# Reshaping a Helical Binder Against an Acidic, Aromatic Surface

The target was the GrdX protein from Coprothermobacter, and the chain shown may be only one domain of it. The binder covered a patch built from one long helical stretch and two neighboring loops. The helical part mixed greasy and aromatic side chains with several acidic ones, and the loops added backbone groups and small hydrophobic residues. Such a surface offers a binder two kinds of footing: hydrophobic contact, and pairing with negative charge.

No binding was measured here; the structures and every outcome below are computed predictions.

Target sequence: MVVTNNKKVLETYPNQVQFIEGSVLDVFLQCEQLLKEGYDLVTHPLSGNLQVSKTPFKSVVLERSNENVQPKSLELIRLCIEKVKEGQPISYPDAVLEDFAFLDLELIKEPLEELL

Starting binder sequence: RRRRRRREGLSEEERIERYLRRLLKMMRVQLKYVDENDDDEADEIAADLKEIMMKLFERRYGKEASKKAREAFRKFLREYRERRRRKKEKKKQQ

Modelled complex:
């Protein structure tokens, strides 16, 4: 399963997506909730973009675990939440938004398809 | 499925080149917003971005094709560092 605000990811994997109409912060908050419900991270939420506060799109691949909460994953997503809150929003031209959406999709293709 | 049917206009080498150019573009975009006043951090971020893009390229096209891309990423880093150095020399003259 992938949690994302990226419509390219929704279009490519419509049956694997929990789509978020919102910001990267909203994506990470949903990931935190899922981690509390027994999911675990498959992809690193900082993967492919070291400045998560500056990307307009983010996708995170999760899988159901043995229902034990993973403290390191929770710590990681909470650090990502703080990094996003510390950042300043950037307004990008549409062509650049398209390229961010492309990169985000590329980062999760292989991890997601390995779970299928 | 018909939307994903291949077109005869692009060779595999042309597709690889387009993918490489998009990755290099994304490096430029992300580095545009790095704090240039912190040289060590700027160089660290640029090197990390290169490693990430190299991994994406290698996963998509394999190690043989990534030999051709490696020089492009190295050239990008050299040009980025040179551009920052020239900007600093300009500021010293002002």
């Amino acid at each position: 399963m992938v949690v994302t605000n990226n419509k390219k990811v929704l279009e490519t994997y419509p049956n694997q997506v929990q789509f978020i109409e919102g910001s990267v912060l909203d994506v990470f908050l949903q990931c935190e909730q899922l981690l509390k419900e027994g999911y675990d991270l498959v992809t690193h939420p900082l993967s492919g973009n070291l400045q998560v506060s500056k990307t307009p799109f983010k996708s995170v691949v999760l899988e159901r675990s043995n229902e034990n909460v993973q403290p390191k994953s929770l710590e990681l997503i909470r650090l990502c939440i703080e990094k996003v809150k510390e950042g300043q929003p950037i307004s990008y031209p549409d062509a650049v938004l398209e390229d961010f959406a492309f990169l985000d999709l590329e980062l999760i293709k292989e991890p997601l398809e390995e779970l299928l | 499925r018909r939307r994903r049917r291949r077109r005869e206009g692009l060779s595999e080498e042309e597709r690889i080149e387009r993918y490489l150019r998009r990755l290099l573009k994304m490096m430029r975009v992300q580095l545009k917003y790095v704090d240039e006043n912190d040289d060590d951090e700027a160089d660290e971020i640029a090197a990390d971005l290169k490693e990430i893009m190299m991994k994406l390229f290698e996963r998509r096209y394999g190690k043989e094709a990534s030999k051709k891309a490696r020089e492009a990423f190295r050239k990008f880093l050299r040009e980025y560092r040179e551009r920052r150095r020239r900007k600093k020399e300009k500021k010293k003259q002002q």

The starting binder, a minibinder of 94 residues, met this patch with its second and third helices. On helix 2, binder R22 and K25 formed salt bridges with target D99, Y19 hydrogen-bonded to target E106, and M26, V29 and Q30 lay against target F100. Binder Y33 reached the loop residues I90 and Y92. On helix 3, binder I52 covered target G48 and L50, M53 met L103, L56 met L107, and R59 and R60 paired with target E110 and E106. Each candidate below was built on the incumbent, meaning the best design so far.

## 1. M26A

The edit shortened a long side chain in the middle of binder helix 2. In terms of binding, M26A was predicted to be an improvement over the incumbent, and it was carried forward. M26 had touched target D99, F100 and L103; A26 touched only F102. Around it, binder R22 and V29 gained contact with D99, and L23 gained contact with F102, while Y19 lost F102. A plausible inference is that the smaller side chain let its neighbors sit closer to the target.

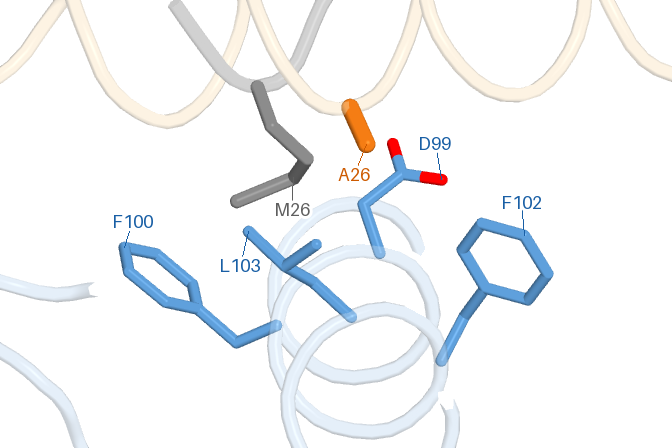
M26A in close-up, with the old side chain gray, the new one orange, and target residues D99, F100, F102 and L103 blue. Dashes in these pictures mark polar contacts in a single prediction; only those that persist from model to model count as bonds in the text.

## 2. Q30I

One helical turn further along, the edit replaced a polar side chain with a branched hydrophobic one. Logged: Q30I. Predicted affinity for the target: improved, so the edit joined the incumbent. Q30 had lain against target F100 and L103; I30 lay against V96, D99 and F100. Nearby, binder Y33 exchanged its backbone hydrogen bond to target K54 for a side-chain one to the backbone of S91. The likely reason is polarity: isoleucine suits a spot lined by valine and phenylalanine better than an amide does.

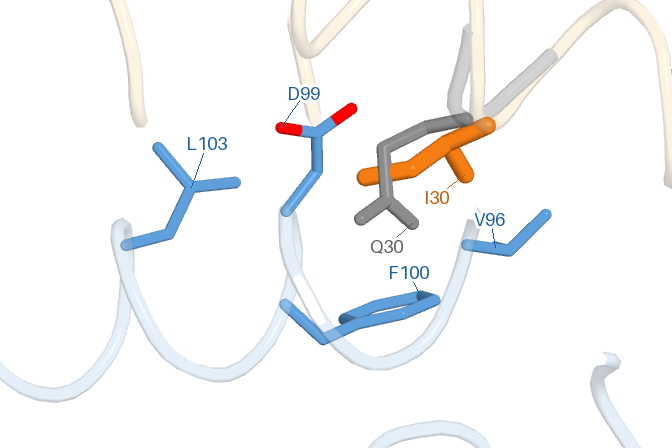
Q30I, with the old binder laid onto the new pose, beside target residues V96, D99, F100 and L103.

## 3. V34E

Position 34, near the end of binder helix 2, sat at the margin of the interface. Binding of the binder after V34E was computed to be on par with that of the incumbent, which stayed unchanged. V34 had made only slight contact with target Y92, whereas E34 hydrogen-bonded to it. Binder D38 also gained a salt bridge with target K54, but Y33 lost its hydrogen bond to the backbone of S91. The new polar contacts were perhaps offset by that loss.

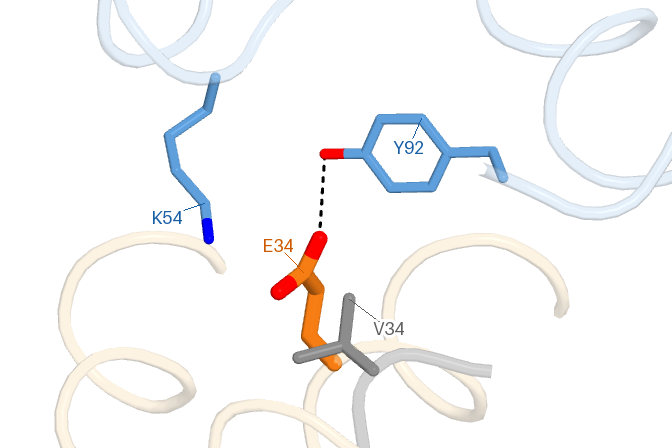
V34E in close-up, with target residues K54 and Y92.

## 4. L56I and R59Q

Two edits on binder helix 3 came together, one reshaping a hydrophobic side chain and the other removing a positive charge. It was L56I with R59Q that was evaluated, and the resulting binder was predicted to be tighter on the target than the incumbent. Both edits were kept. I56 held the old contacts with target E106 and L107 and added L103. Q59 gave up the salt bridge with target E110 but kept its hydrogen bond to the backbone of L107. Binder I52 and K55 also gained contact with L107. The fuller hydrophobic contact may have outweighed the lost charge pair, though the two edits cannot be credited separately.

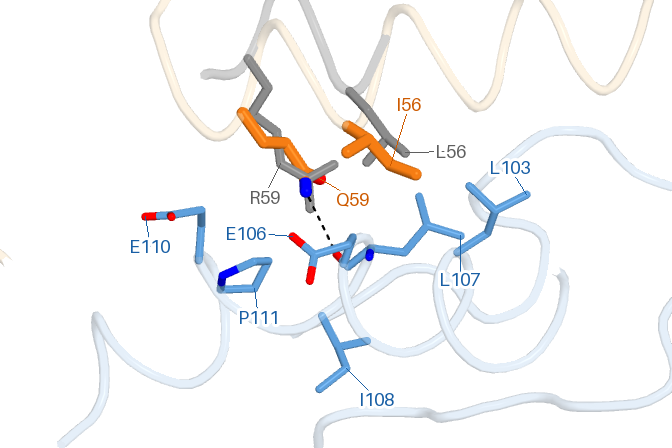
L56I and R59Q in close-up, with target residues L103, E106, L107, I108, E110 and P111.

## 5. V29N and I52Q

This candidate placed a polar amide on each of the two contacting helices. V29N with I52Q was predicted to make binding no different, and the incumbent stood. V29 had packed against target V96 and D99; N29 hydrogen-bonded to D99 instead. I52 had covered target G48, L50 and L107, and Q52 kept all but L50. Binder K25 lost its salt bridge with D99. The gained hydrogen bond may have balanced the hydrophobic contact given up, but the pair does not show what either edit did alone.

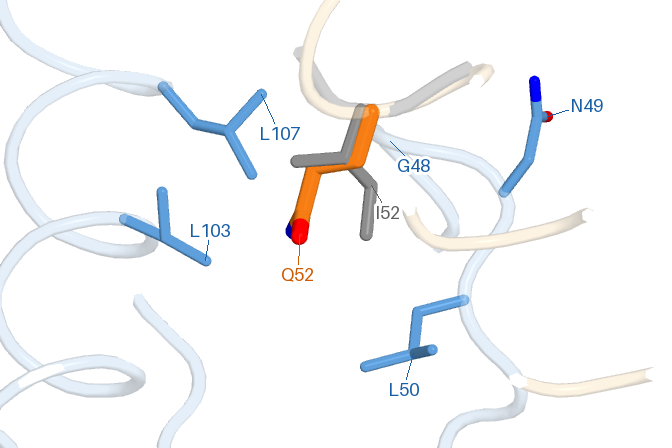
I52Q in close-up, with target residues G48, N49, L50, L103 and L107.

## 6. Y19F

The edit removed a single hydroxyl group near the start of binder helix 2. In terms of binding, Y19F was predicted to be neither a gain nor a loss relative to the incumbent, which was retained. Y19 had both hydrogen-bonded to target E106 and packed against it; F19 kept only the packing. The inference is that the aromatic ring supplied most of what this position offered.

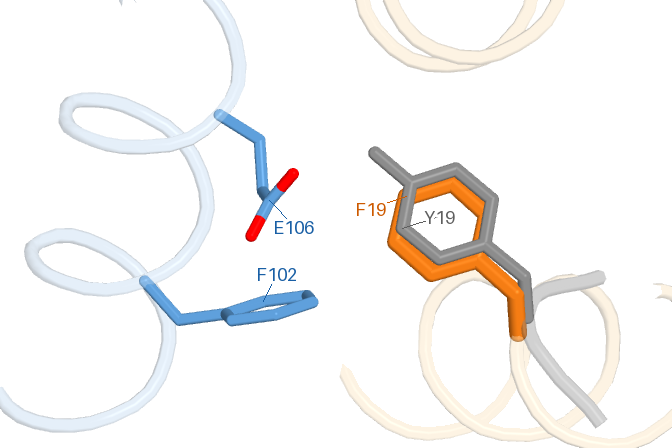
Y19F in close-up, with target residues F102 and E106.

## 7. R1P

The first residue of the binder lay in a loop, outside the main contact helices. Logged: R1P. Predicted affinity for the target: maintained, with no change of incumbent. R1 had formed a salt bridge with target E110, and P1 made no lasting contact with the target. A charge pair at the loose end of a chain probably contributed little.

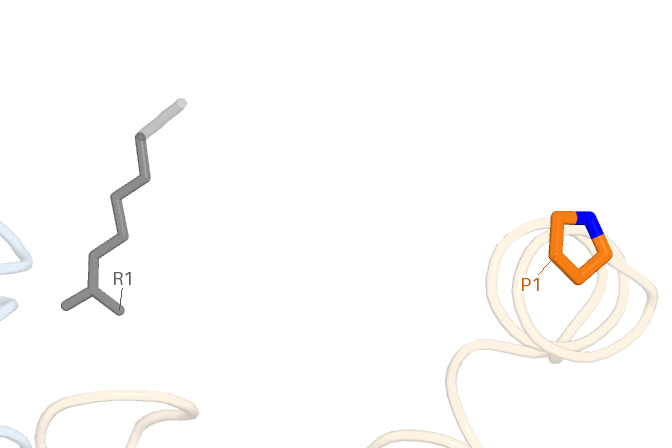
R1P, with the old binder laid onto the new pose; no target residue is close enough to be drawn.

## 8. K25E

Here a positive side chain on binder helix 2 became a negative one, facing an acidic target residue. Binding of the binder after K25E was modelled as on par with that of the incumbent, and the edit was not adopted. K25 had formed a salt bridge with target D99; E25 made only marginal contact with it. Like charges should repel, so a loss might have been expected. Binder R22 also paired with D99 in the incumbent, which may be why the change was tolerated.

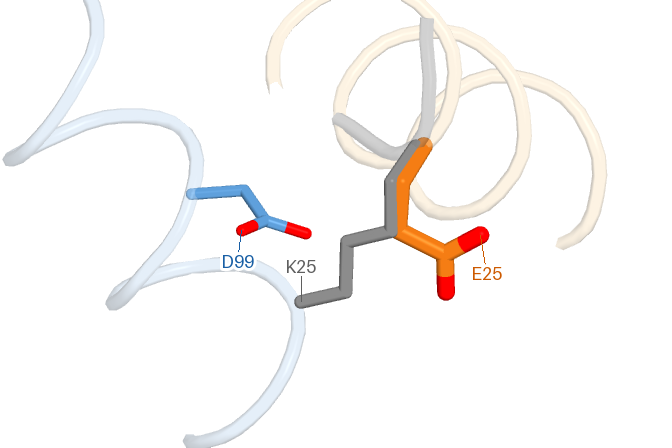
K25E in close-up, with target residue D99.

## 9. R1S

The first binder residue was edited again, this time to a small polar one. It was R1S that was evaluated, and the resulting binder was predicted to be as tight on the target as the incumbent, which remained in place. As with proline, the salt bridge to target E110 disappeared and S1 found no lasting contact. Two very different replacements gave the same result, which supports the view that this charge was dispensable.

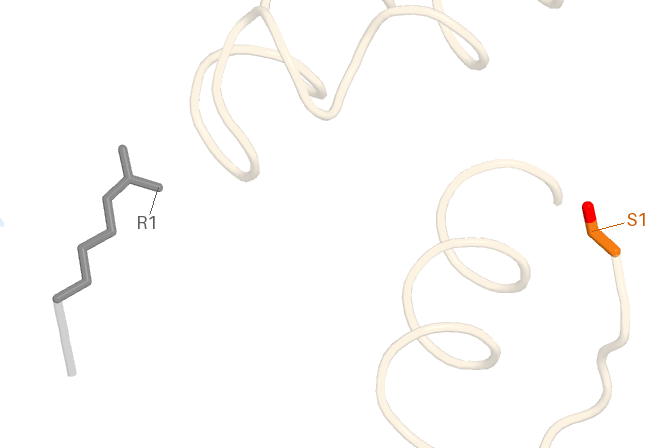
R1S, with the old binder laid onto the new pose; no target residue is close enough to be drawn.

## 10. Y33H

The edit exchanged one aromatic ring for a smaller, more polar one, at the place where binder helix 2 met the target's second loop. Y33H was predicted to make binding no different, and Y33 stayed in the incumbent. H33 kept every contact of the tyrosine: the hydrogen bond to the backbone of target S91, and packing against Y92, P93 and V96. Both side chains are aromatic and can hydrogen-bond, which fits their equal standing.

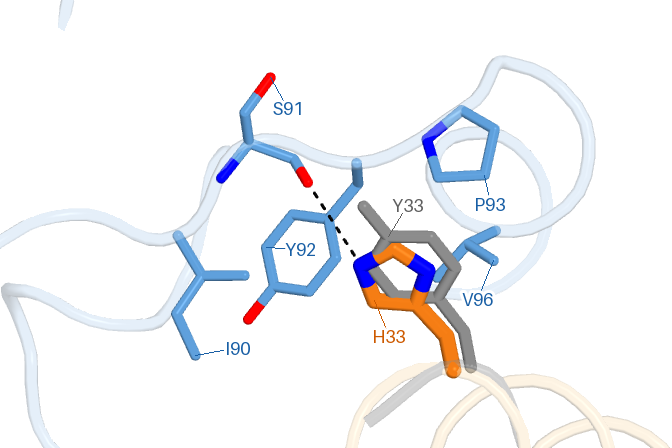
Y33H in close-up, with target residues I90, S91, Y92, P93 and V96.

## 11. K25P, I45M and E51M

Three edits came together, one on binder helix 2 and two on helix 3. In terms of binding, K25P, I45M and E51M were predicted to be a large step backward from the incumbent, and none was kept. P25 lost the salt bridge with target D99, and binder R22 lost its own. M45 moved from target L50 to Y92 and F100, while M51 stayed marginal. Proline disrupts helices, and K25E had lost the same salt bridge without harm, so the proline is a reasonable suspect. The combination cannot prove it.

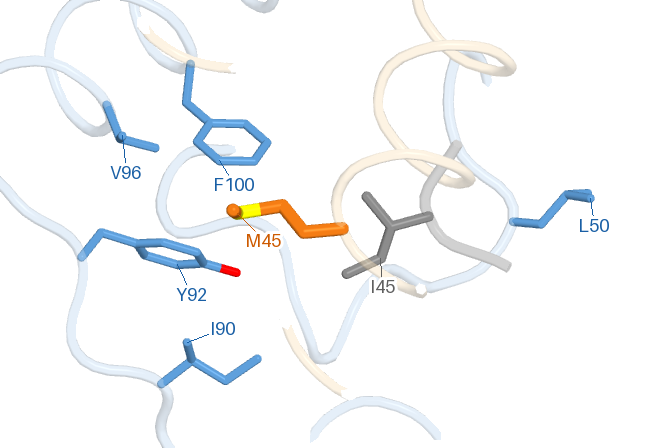
I45M in close-up, with target residues L50, I90, Y92, V96 and F100.

## 12. D38H, E44A and I52Q

Three edits again came together, in the loop after binder helix 2 and along helix 3. Logged: D38H, E44A and I52Q. Predicted affinity for the target: improved, and all three entered the incumbent. H38 kept the contact with target I90. A44 lost a hydrogen bond to target Q51 but still packed on it. Q52 gave up target G48 and L50, kept L107, and gained a hydrogen bond to N49. Binder D48 also gained a hydrogen bond to the backbone of L50. Polar side chains suit a loop with exposed polar groups, but no single edit can claim the gain.

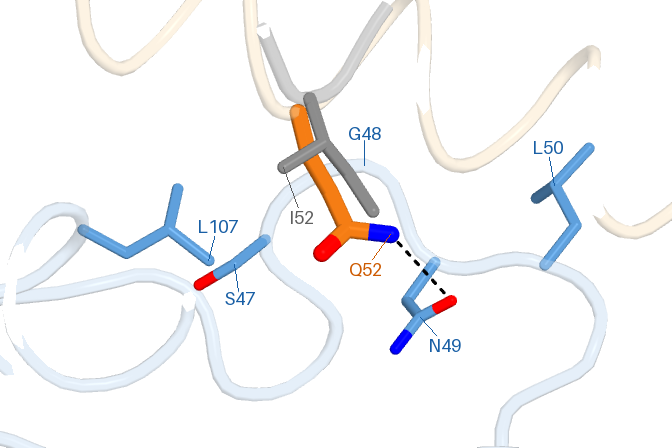
I52Q in close-up, with target residues S47, G48, N49, L50 and L107.

## 13. I45L

This edit only moved a branch point within a hydrophobic side chain on binder helix 3. Binding of the binder after I45L was predicted to be far worse than that of the incumbent, which kept its isoleucine. I45 had packed against target K54. The model with L45 gave no reliable placement on the target, so its contacts cannot be read. The two side chains match in size and polarity, leaving the scale of the loss unexplained.

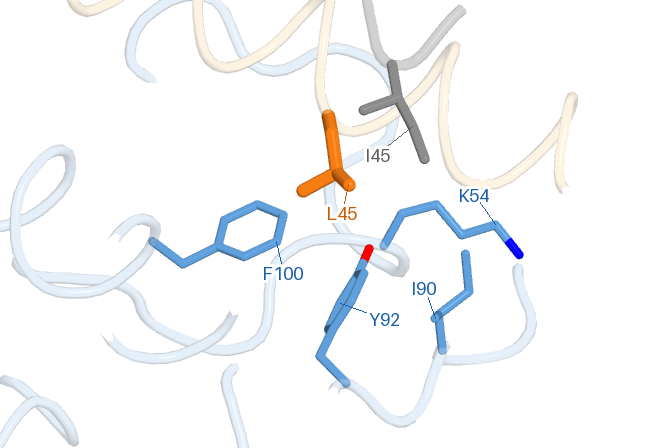
I45L laid onto the earlier design's pose, with target residues K54, I90, Y92 and F100.

## 14. Y80I

Position 80 lay on binder helix 4, away from the target. It was Y80I that was evaluated, and the resulting binder was predicted to be a much looser binder of the target than the incumbent. The edit was dropped. Neither side chain touched the target, yet the whole pose shifted: binder K25 lost its salt bridge with target D99, and D48 lost its hydrogen bond to the backbone of L50. Replacing a large aromatic ring may have disturbed the binder's own packing, though the contacts do not show this directly.

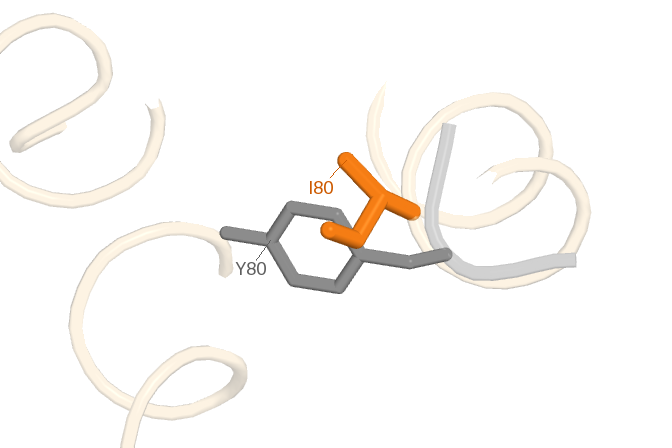
Y80I, with the old binder laid onto the new pose; no target residue is close enough to be drawn.

## 15. E41R

The edit reversed a charge on binder helix 3, opposite a target lysine. E41R was predicted to make binding no different, so E41 remained. E41 had formed a salt bridge with target K54 and packed on K54 and I90. R41 still packed on K54 but set like charge beside it. The inference is that this salt bridge carried little weight.

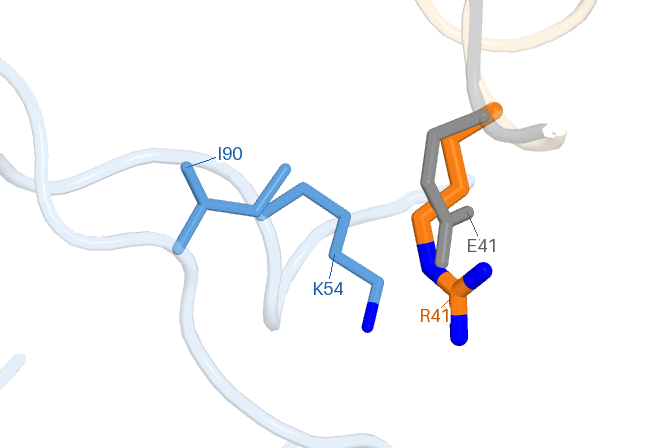
E41R in close-up, with target residues K54 and I90.

## 16. V34E and E51Q

An edit seen earlier returned on the newer incumbent, joined by a charge-removing edit on binder helix 3. In terms of binding, V34E with E51Q was predicted to be a step backward from the incumbent, and neither was kept. E34 again hydrogen-bonded to target Y92, and Q51 lost a marginal contact with G48. Elsewhere, binder I30 lost target V96, E41 lost I90, and A44 lost Q51. Those lost contacts may account for the decline, but the share of each edit is unknown.

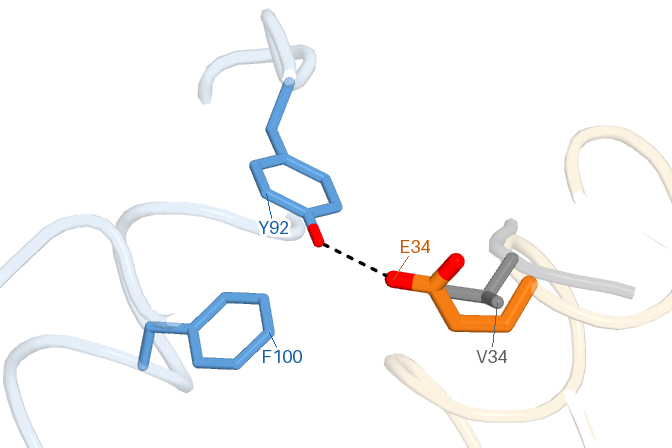
V34E in close-up, with target residues Y92 and F100.

## 17. Y19F, on the newer incumbent

The hydroxyl of binder Y19 was removed once more, now in the altered background. Logged: Y19F. Predicted affinity for the target: maintained, and the tyrosine stayed. As before, the hydrogen bond to target E106 vanished while the packing against it remained. The repeat strengthens the inference that the ring mattered more than the hydroxyl.

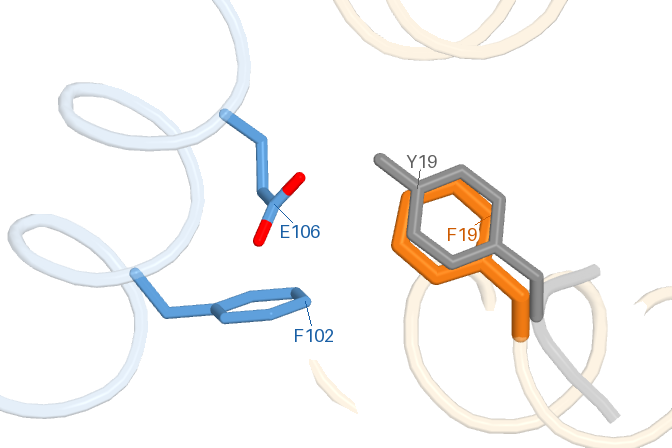
Y19F in close-up on the newer incumbent, with target residues F102 and E106.

## 18. V34Q, L49E and K55Y

Three edits came together, one near the end of binder helix 2 and two on helix 3. Binding of the binder after V34Q, L49E and K55Y was predicted to be far worse than that of the incumbent, and all three were discarded. V34 and L49 had made only slight contact with target Y92 and L103, and K55 had packed on L107. The edited model gave no dependable pose. A charge in place of L49, close to a target leucine, is one possible cause, but nothing isolates it.

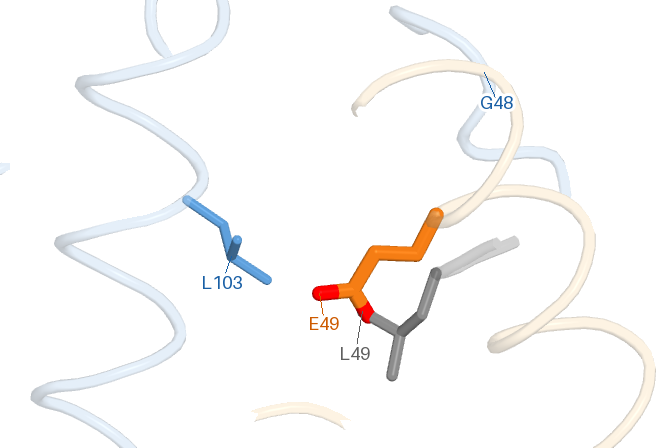
L49E laid onto the earlier design's pose, with target residues G48 and L103.

## 19. R3E, K55I and A72S

The last group paired one contact position, K55, with two sites that did not touch the target. It was R3E, K55I and A72S that were evaluated, and the resulting binder was predicted to be as tight on the target as the incumbent, which stood. I55 kept the contact with target L107 and added S47, while binder Q52 gained a hydrogen bond to the backbone of G48. These additions brought no predicted gain, and the contacts do not say why.

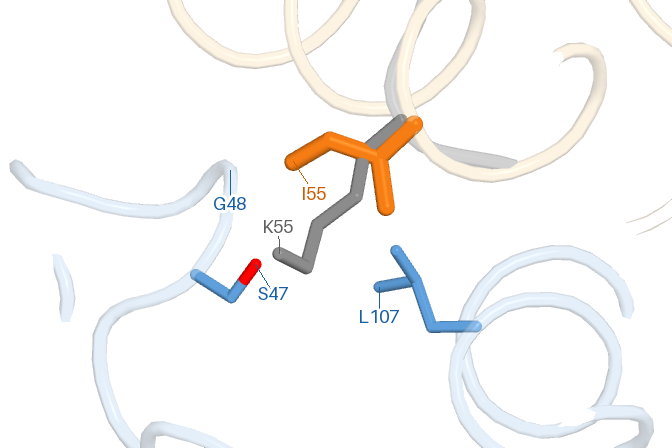
K55I in close-up, with target residues S47, G48 and L107.

## The final design

The best design was the incumbent set by the twelfth candidate. It carried M26A, Q30I, D38H, E44A, I52Q, L56I and R59Q, and was predicted to bind far better than the starting binder.

Final binder sequence: RRRRRRREGLSEEERIERYLRRLLKAMRVILKYVDENHDDEADAIAADLKEQMMKIFEQRYGKEASKKAREAFRKFLREYRERRRRKKEKKKQQ

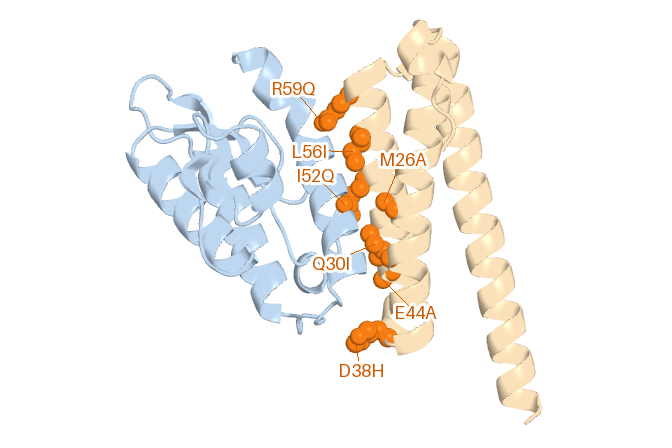
The whole final complex, with the target pale blue, the binder pale orange, and side chains that differ from the start shown as orange spheres.

## What this target wants from a binder

The predictions favored a binder whose second helix lay close along the target's V96 to L107 stretch. Binder position 26 favored a small side chain, and position 30 a hydrophobic one facing target V96 and F100. Position 19 needed an aromatic ring more than a hydroxyl, and position 33 accepted either tyrosine or histidine against target Y92 and P93. Binder R22 paired with target D99 in the final design but was never edited itself, so its importance remains untested.

On helix 3, the predictions favored isoleucine at 56 with glutamine at 59, facing target L107 and E110, though only as a pair. Glutamine at 52 did well alongside D38H and E44A and was neutral alongside V29N, so its own value is uncertain. Isoleucine at 45 was worth keeping, since even leucine was predicted to be costly.

Charge pairs proved less decisive than they looked. Changes at binder positions 1, 25 and 41 each removed a salt bridge without a predicted loss. The predictions advised against replacing Y80, although it never touched the target, and they cast doubt on proline at 25 and glutamate at 49, both seen only in groups. The broad lesson is to fit the hydrophobic contacts first, protect the binder's own fold, and treat peripheral charges as adjustable.